# Variants of a minibinder against bacterial riboflavin kinase

The target was a bacterial riboflavin kinase, or possibly one domain of it.

Target sequence: MFSGIVVHGDGLGRDFGFPTANIDCQIKKGSNVATGVFASIITIDKKQYNGVLVVMPKNDGSYKFEVHVFGFEADLYGKYLEADLVQKVSEVERYDSKEELLVKIKQDIEMVKEVFAGRT

Starting minibinder: NPEPSPEAIELVRELVKLMVKLTKELNKDDPEVQEALSQFSEEALDKMSYNELKKASATVVRVARESGSEAAQIFITIIYVYGFYWLENQ

Every structure and outcome below was computed, so the effects on binding are plausible predictions and not measurements.

1. The A58S mutation, in binder helix 4, ranked about the same as the starting design. Ala58 formed a backbone-to-backbone hydrogen bond with target Phe16. Serine kept it and added a hydrogen bond to the backbone of target Gly17, while binder Met19 lost contact with target Phe18. The new bond may only have repaid the cost of taking a hydroxyl out of water. The starting design remained the current lead.

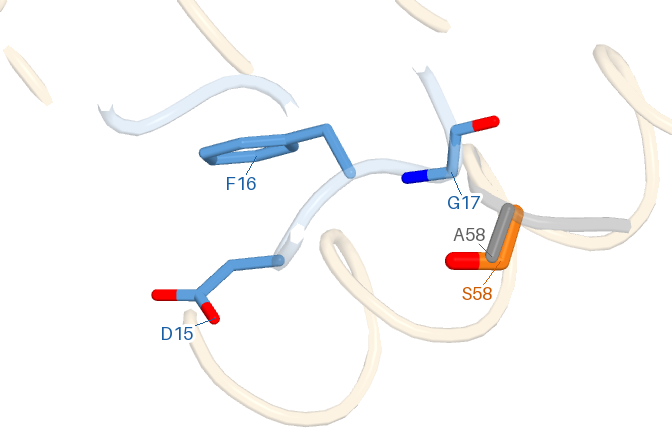
A58S, with the old side chain in gray, the new one in orange and target Asp15, Phe16 and Gly17 in blue. In every panel, a dashed line is a polar contact in that particular model; the text goes by what most predictions agree on, which may be fewer bonds.

2. W86F, in helix 5, left the ranking essentially unchanged. Binder Trp86 lay against target Tyr95 and Leu101 and hydrogen-bonded to the Tyr95 backbone. Phenylalanine, which has no ring NH, gave up the bond but still touched both residues, as well as target Ser97. An aromatic ring alone appeared sufficient here. The mutation was not kept.

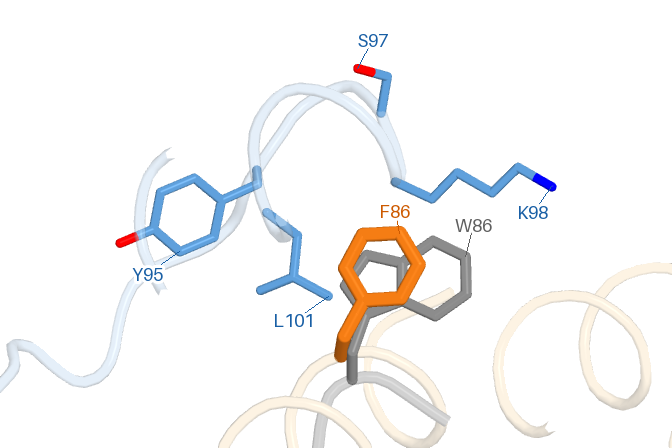
W86F beside target Tyr95, Ser97, Lys98 and Leu101.

3. The candidate carrying Y80S, also in helix 5, ranked level with the current lead. Binder Tyr80 contacted target Gly13, Phe18, Glu66 and His68 and made a hydrogen bond to Glu66. Serine retained only the contact with Phe18, and binder Phe84 now reached target Gly13. Since so much could be removed without penalty, the tyrosine probably contributed less than its contacts implied.

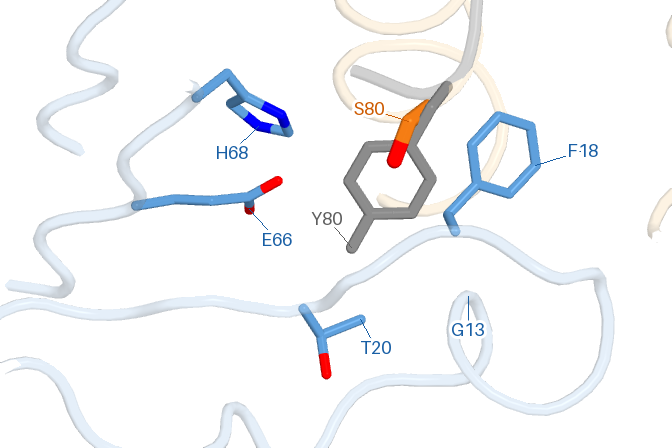
Y80S with target Gly13, Phe18, Thr20, Glu66 and His68.

4. With E70N, early in helix 5, the design ranked neither better nor worse. Binder Glu70 hydrogen-bonded to target Asn50 and rested against both that residue and target Phe70. The shorter, neutral asparagine only grazed them. Neither the charge nor the hydrogen bond seemed important in this setting, and the current lead was retained.

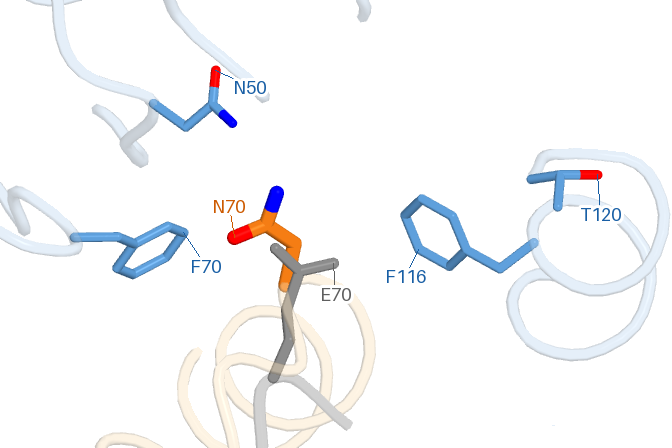
E70N near target Asn50, Phe70 and Phe116.

5. E10Q, in helix 1, made no appreciable difference to the ranking. Binder Glu10 had only marginal contact with target Lys98, and the same held for glutamine. Neutralizing an acid near a lysine can remove a useful attraction, but this pair had formed no salt bridge, so there was presumably little to lose.

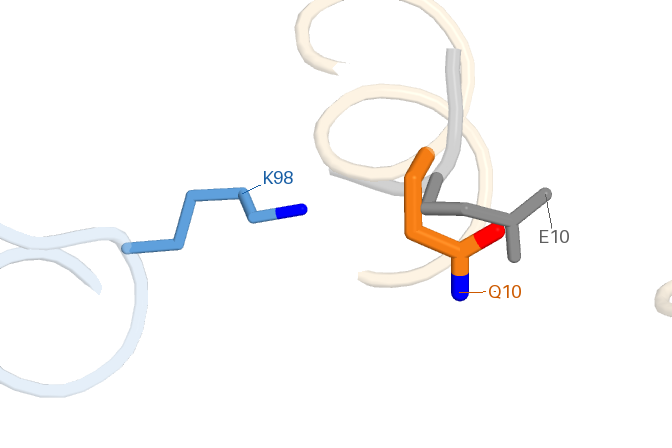
E10Q and target Lys98.

6. The E88H candidate, altered near the end of helix 5, ranked on a par with the current lead. Binder Glu88 touched Gly11 and Leu12 of the target and hydrogen-bonded to the Leu12 backbone. Histidine stayed against Leu12 but lost the other interactions. A hydrogen bond near a helix end may compete with water, which could explain why it was dispensable.

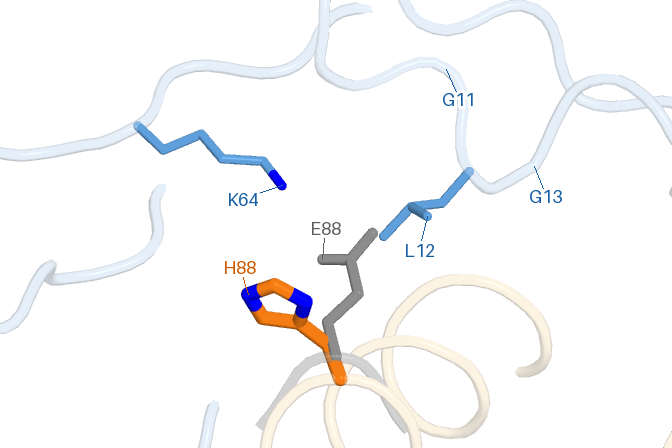
E88H alongside target Gly11, Leu12, Gly13 and Lys64.

7. The ranking held steady with E70L. Leucine at this helix 5 position preserved the glutamate's contact with target Phe70, as suits an aliphatic side chain beside an aromatic ring, but no longer touched or hydrogen-bonded to target Asn50. Acidic, neutral polar and hydrophobic residues had now performed alike, which pointed to a permissive position.

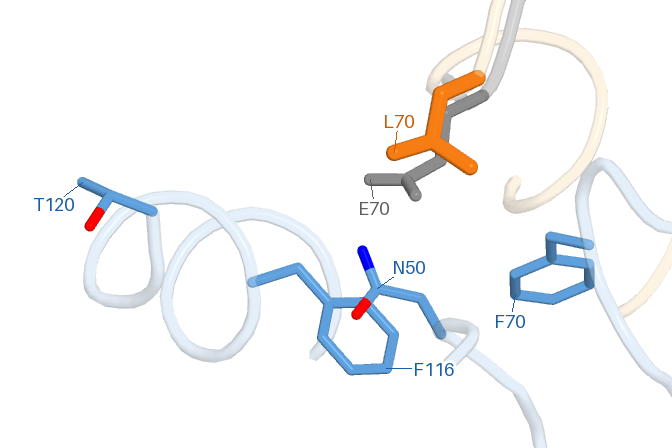
E70L with target Asn50, Phe70 and Phe116.

8. E88I ranked much like the current lead. As histidine had done, isoleucine met target Leu12 without the glutamate's backbone hydrogen bond or its contact with target Gly11. Elsewhere, target Phe18 gained binder Thr77 as a neighbor and lost binder Met19 and Val61. Placing a hydrophobic residue against Leu12 brought no evident advantage, and Glu88 stayed in the binder.

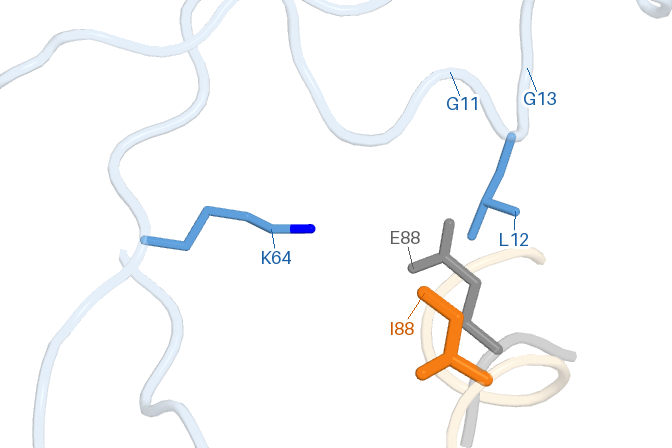
E88I next to target Gly11, Leu12, Gly13 and Lys64.

9. Q90H, at the binder's C-terminus, had no clear effect on rank. Gln90 lay beyond the last helix and only brushed target Arg94, while histidine made similarly faint contact with target Tyr95 and Asp96. Neither side chain settled against this target loop, as might be expected of a mobile terminal residue.

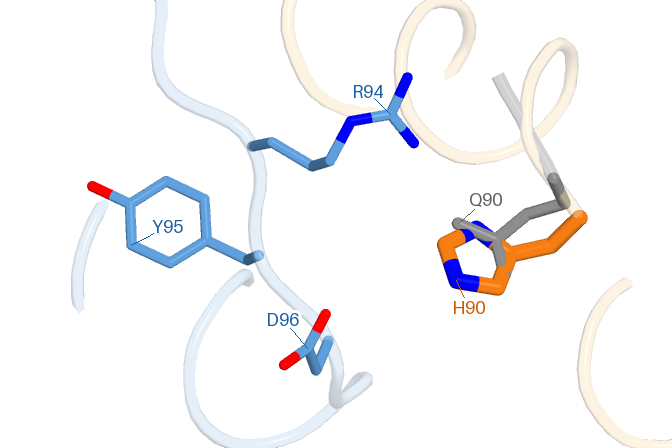
Q90H near target Arg94, Tyr95 and Asp96.

10. Introducing I76F into helix 5 gave a candidate of about equal rank. Both isoleucine and phenylalanine leaned on target Phe18. With the larger ring, binder Phe84 gained contacts with target Leu12 and Gly13, but binder Met19 parted from target Phe18 and binder Tyr80 from target His68. The added bulk seemed to redistribute packing without improving it, and the starting design was still the current lead.

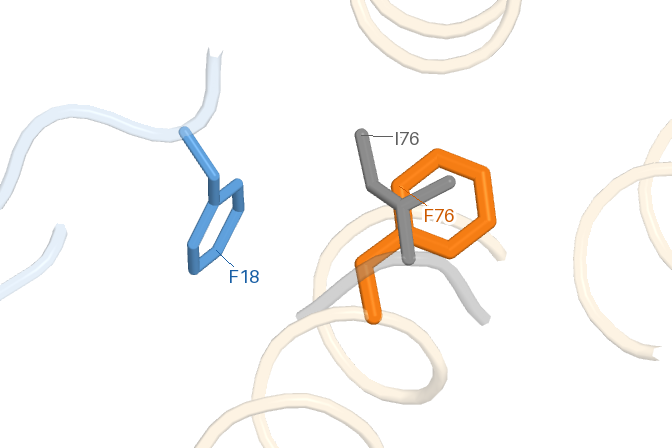
I76F and target Phe18.

11. Y80L ranked better, and this candidate became the current lead. Leucine kept helix 5 in contact with target Phe18 while giving up the tyrosine's contacts with target Gly13, Glu66 and His68, including the hydrogen bond. Among other shifts, binder Thr77 came against Phe18 as binder Met19 left it. Serine had shed the same tyrosine contacts without benefit, so removing the ring was not a sufficient explanation. Leucine probably offered Phe18 more nonpolar surface than serine could, while avoiding the cost of fitting a bulky phenol into the site.

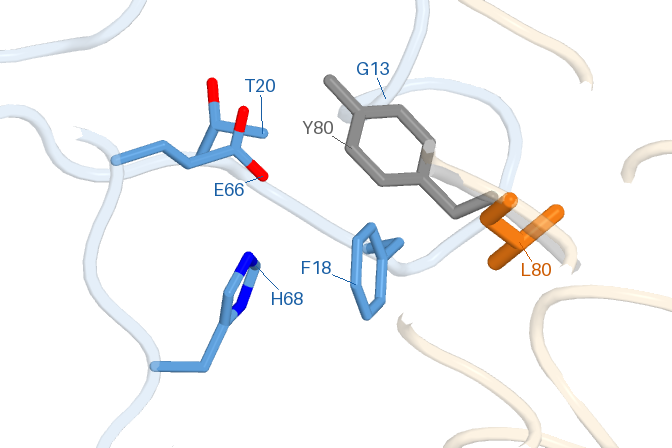
Y80L among target Gly13, Phe18, Thr20, Glu66 and His68.

12. Added to the Leu80 design, E88S ranked about the same. In this background binder Glu88 only skimmed target Gly11 and Leu12, and serine was left with a slight contact to Leu12. The neighboring binder Leu87 also drew away from Leu12 at no apparent cost. The result reinforced the view that the side chain at position 88 contributed little, and the mutation was dropped.

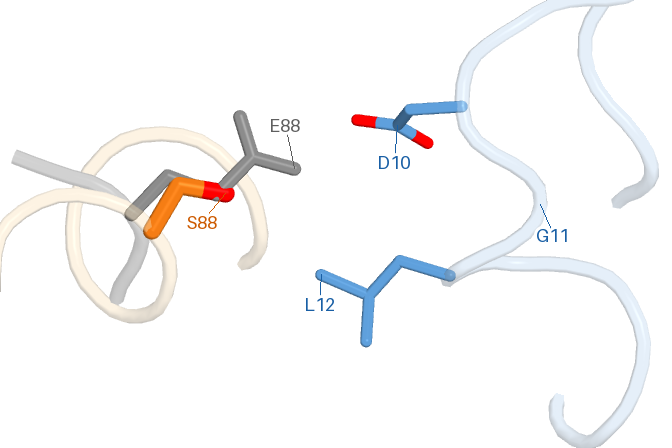
E88S beside target Asp10, Gly11 and Leu12.

13. The candidate with F75I, in helix 5, ranked better than the current lead. Binder Phe75 had spread across Ile109, Val112, Lys113 and Phe116 on a target helix, whereas isoleucine touched only Ile109 and Val112. Its neighbors gained contacts, however: binder Glu70 with target Phe116, binder Ile74 with target Val112, and binder Ile78 with target Asp108. The smaller hydrophobic residue may have let the two helices sit together more closely, even as binder Glu7 and Glu10 withdrew from target Lys98. F75I was carried forward with Y80L.

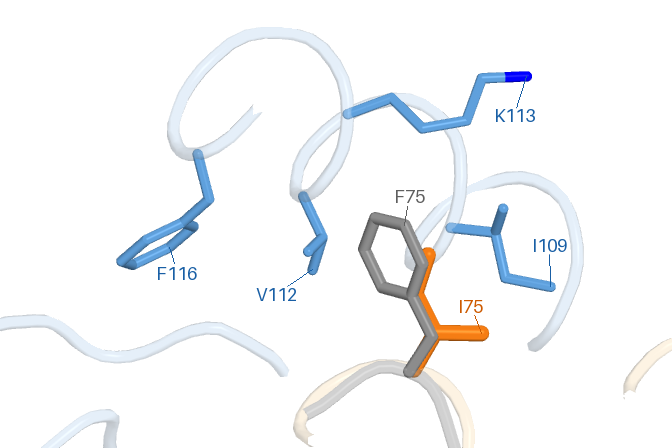
F75I facing target Ile109, Val112, Lys113 and Phe116.

14. I78M, in the middle of helix 5, did not noticeably move the ranking. Binder Ile78 rested on target Val89, Ser90 and Asp108, and the longer methionine also reached Ile109 and Val112. Meanwhile binder Tyr82 gained contact with target Ser90 but lost Val92 and Tyr95. Those losses, or the cost of ordering a flexible side chain, may have offset the wider reach. Ile78 was retained.

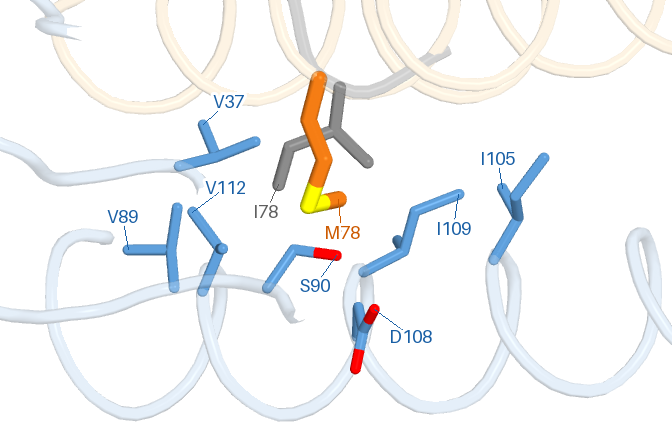
I78M with target residues including Val89, Ser90, Asp108, Ile109 and Val112.

15. With Q73V, in helix 5, the design ranked worse, and the mutation was discarded. Glutamine and valine both contacted target Phe70, but binder Glu70 lost its contact with target Phe116, as did binder Thr77 with target His68. Valine is short, branches close to the backbone and favors helices less than glutamine does, so it may have disturbed the seating of this stretch.

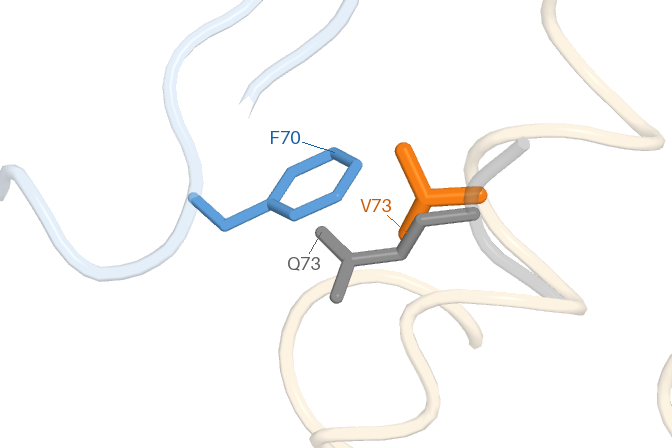
Q73V and target Phe70.

16. Y82Q, in helix 5, produced a candidate that ranked better. In the current lead, binder Tyr82 hydrogen-bonded to target Ser90 and the backbone of Glu91, and lay among target Val92, Tyr95, Leu101, Lys104 and Ile105. Glutamine preserved the hydrogen bonds but, of the other contacts, kept only Ile105. Elsewhere, binder Glu7, Ile74 and Val81 gained target Lys98, Val89 and Phe18, respectively, while binder Tyr85 lost target Met56. A slimmer amide plausibly satisfied the same polar partners while leaving the helix more room to settle. The mutation joined Y80L and F75I in the current lead.

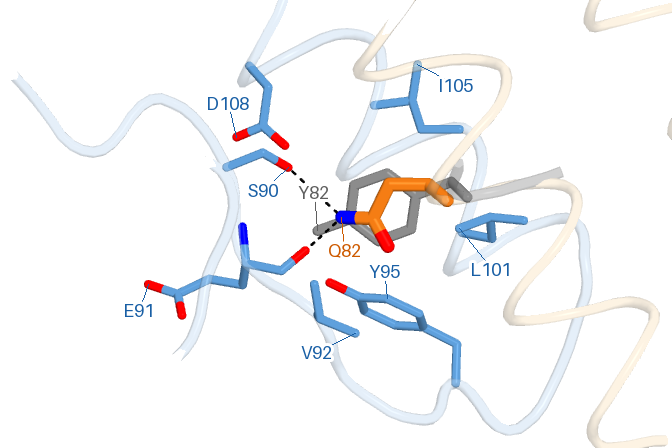
Y82Q with target residues including Ser90, Glu91, Val92, Tyr95, Leu101 and Ile105.

17. E88L left the rank effectively where it was. In this background binder Glu88 already lay against target Leu12, and leucine did the same, while binder Leu22 in helix 1 lost contact with target Lys113. As with isoleucine earlier, a more hydrophobic partner for Leu12 appeared to add nothing, and the mutation was not adopted.

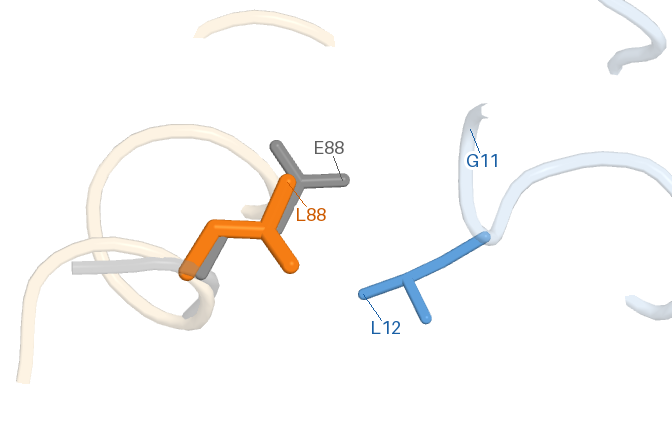
E88L near target Gly11 and Leu12.

The best design was candidate 16, which combined F75I, Y80L and Y82Q. It ranked far better than the starting design, and its interface was predicted with confidence.

Final minibinder: NPEPSPEAIELVRELVKLMVKLTKELNKDDPEVQEALSQFSEEALDKMSYNELKKASATVVRVARESGSEAAQIIITIILVQGFYWLENQ

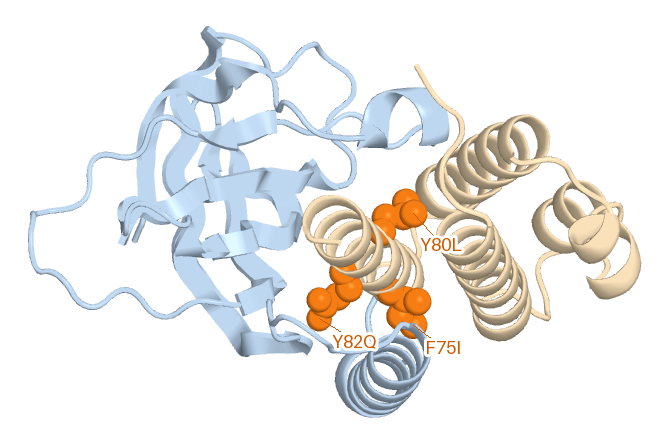
The final complex, with the target in pale blue, the binder in pale orange and the side chains that differ from the start as orange spheres.

In the final model, binder helix 5 carried most of the interface. Its Ile74, Ile75 and Ile79 together covered target Ile109, Val112 and Phe116, while its Thr77, Leu80 and Val81 gathered around target Phe18. Further along, binder Phe84 met target Leu12, Gly13 and Phe16, and binder Trp86 lay on target Leu101. From helix 4, Lys54 formed a salt bridge with target Asp15, and Ser57 and Ala58 hydrogen-bonded to the backbone of target Phe16. Helix 1 laid Leu11, Leu18 and Leu22 along the target helix spanning Lys98 to Lys113. Most of these positions were never varied, so their importance was inferred from contacts alone.

For this target, the predictions favored medium-sized aliphatic side chains at binder position 80, against target Phe18, and at position 75, against target Ile109 and Val112. At position 82 they favored a slender polar residue able to hydrogen-bond to target Ser90 and the Glu91 backbone. Large aromatic residues were best avoided at all three, although shrinking position 80 as far as serine gained nothing, and valine was disfavored in place of Gln73. Position 86 accepted either ring tested, and positions 10, 70, 88 and 90 were indifferent to the mutations tried. Overall, predicted binding appeared to depend more on how well a side chain let the whole helix fit than on how many target residues it touched.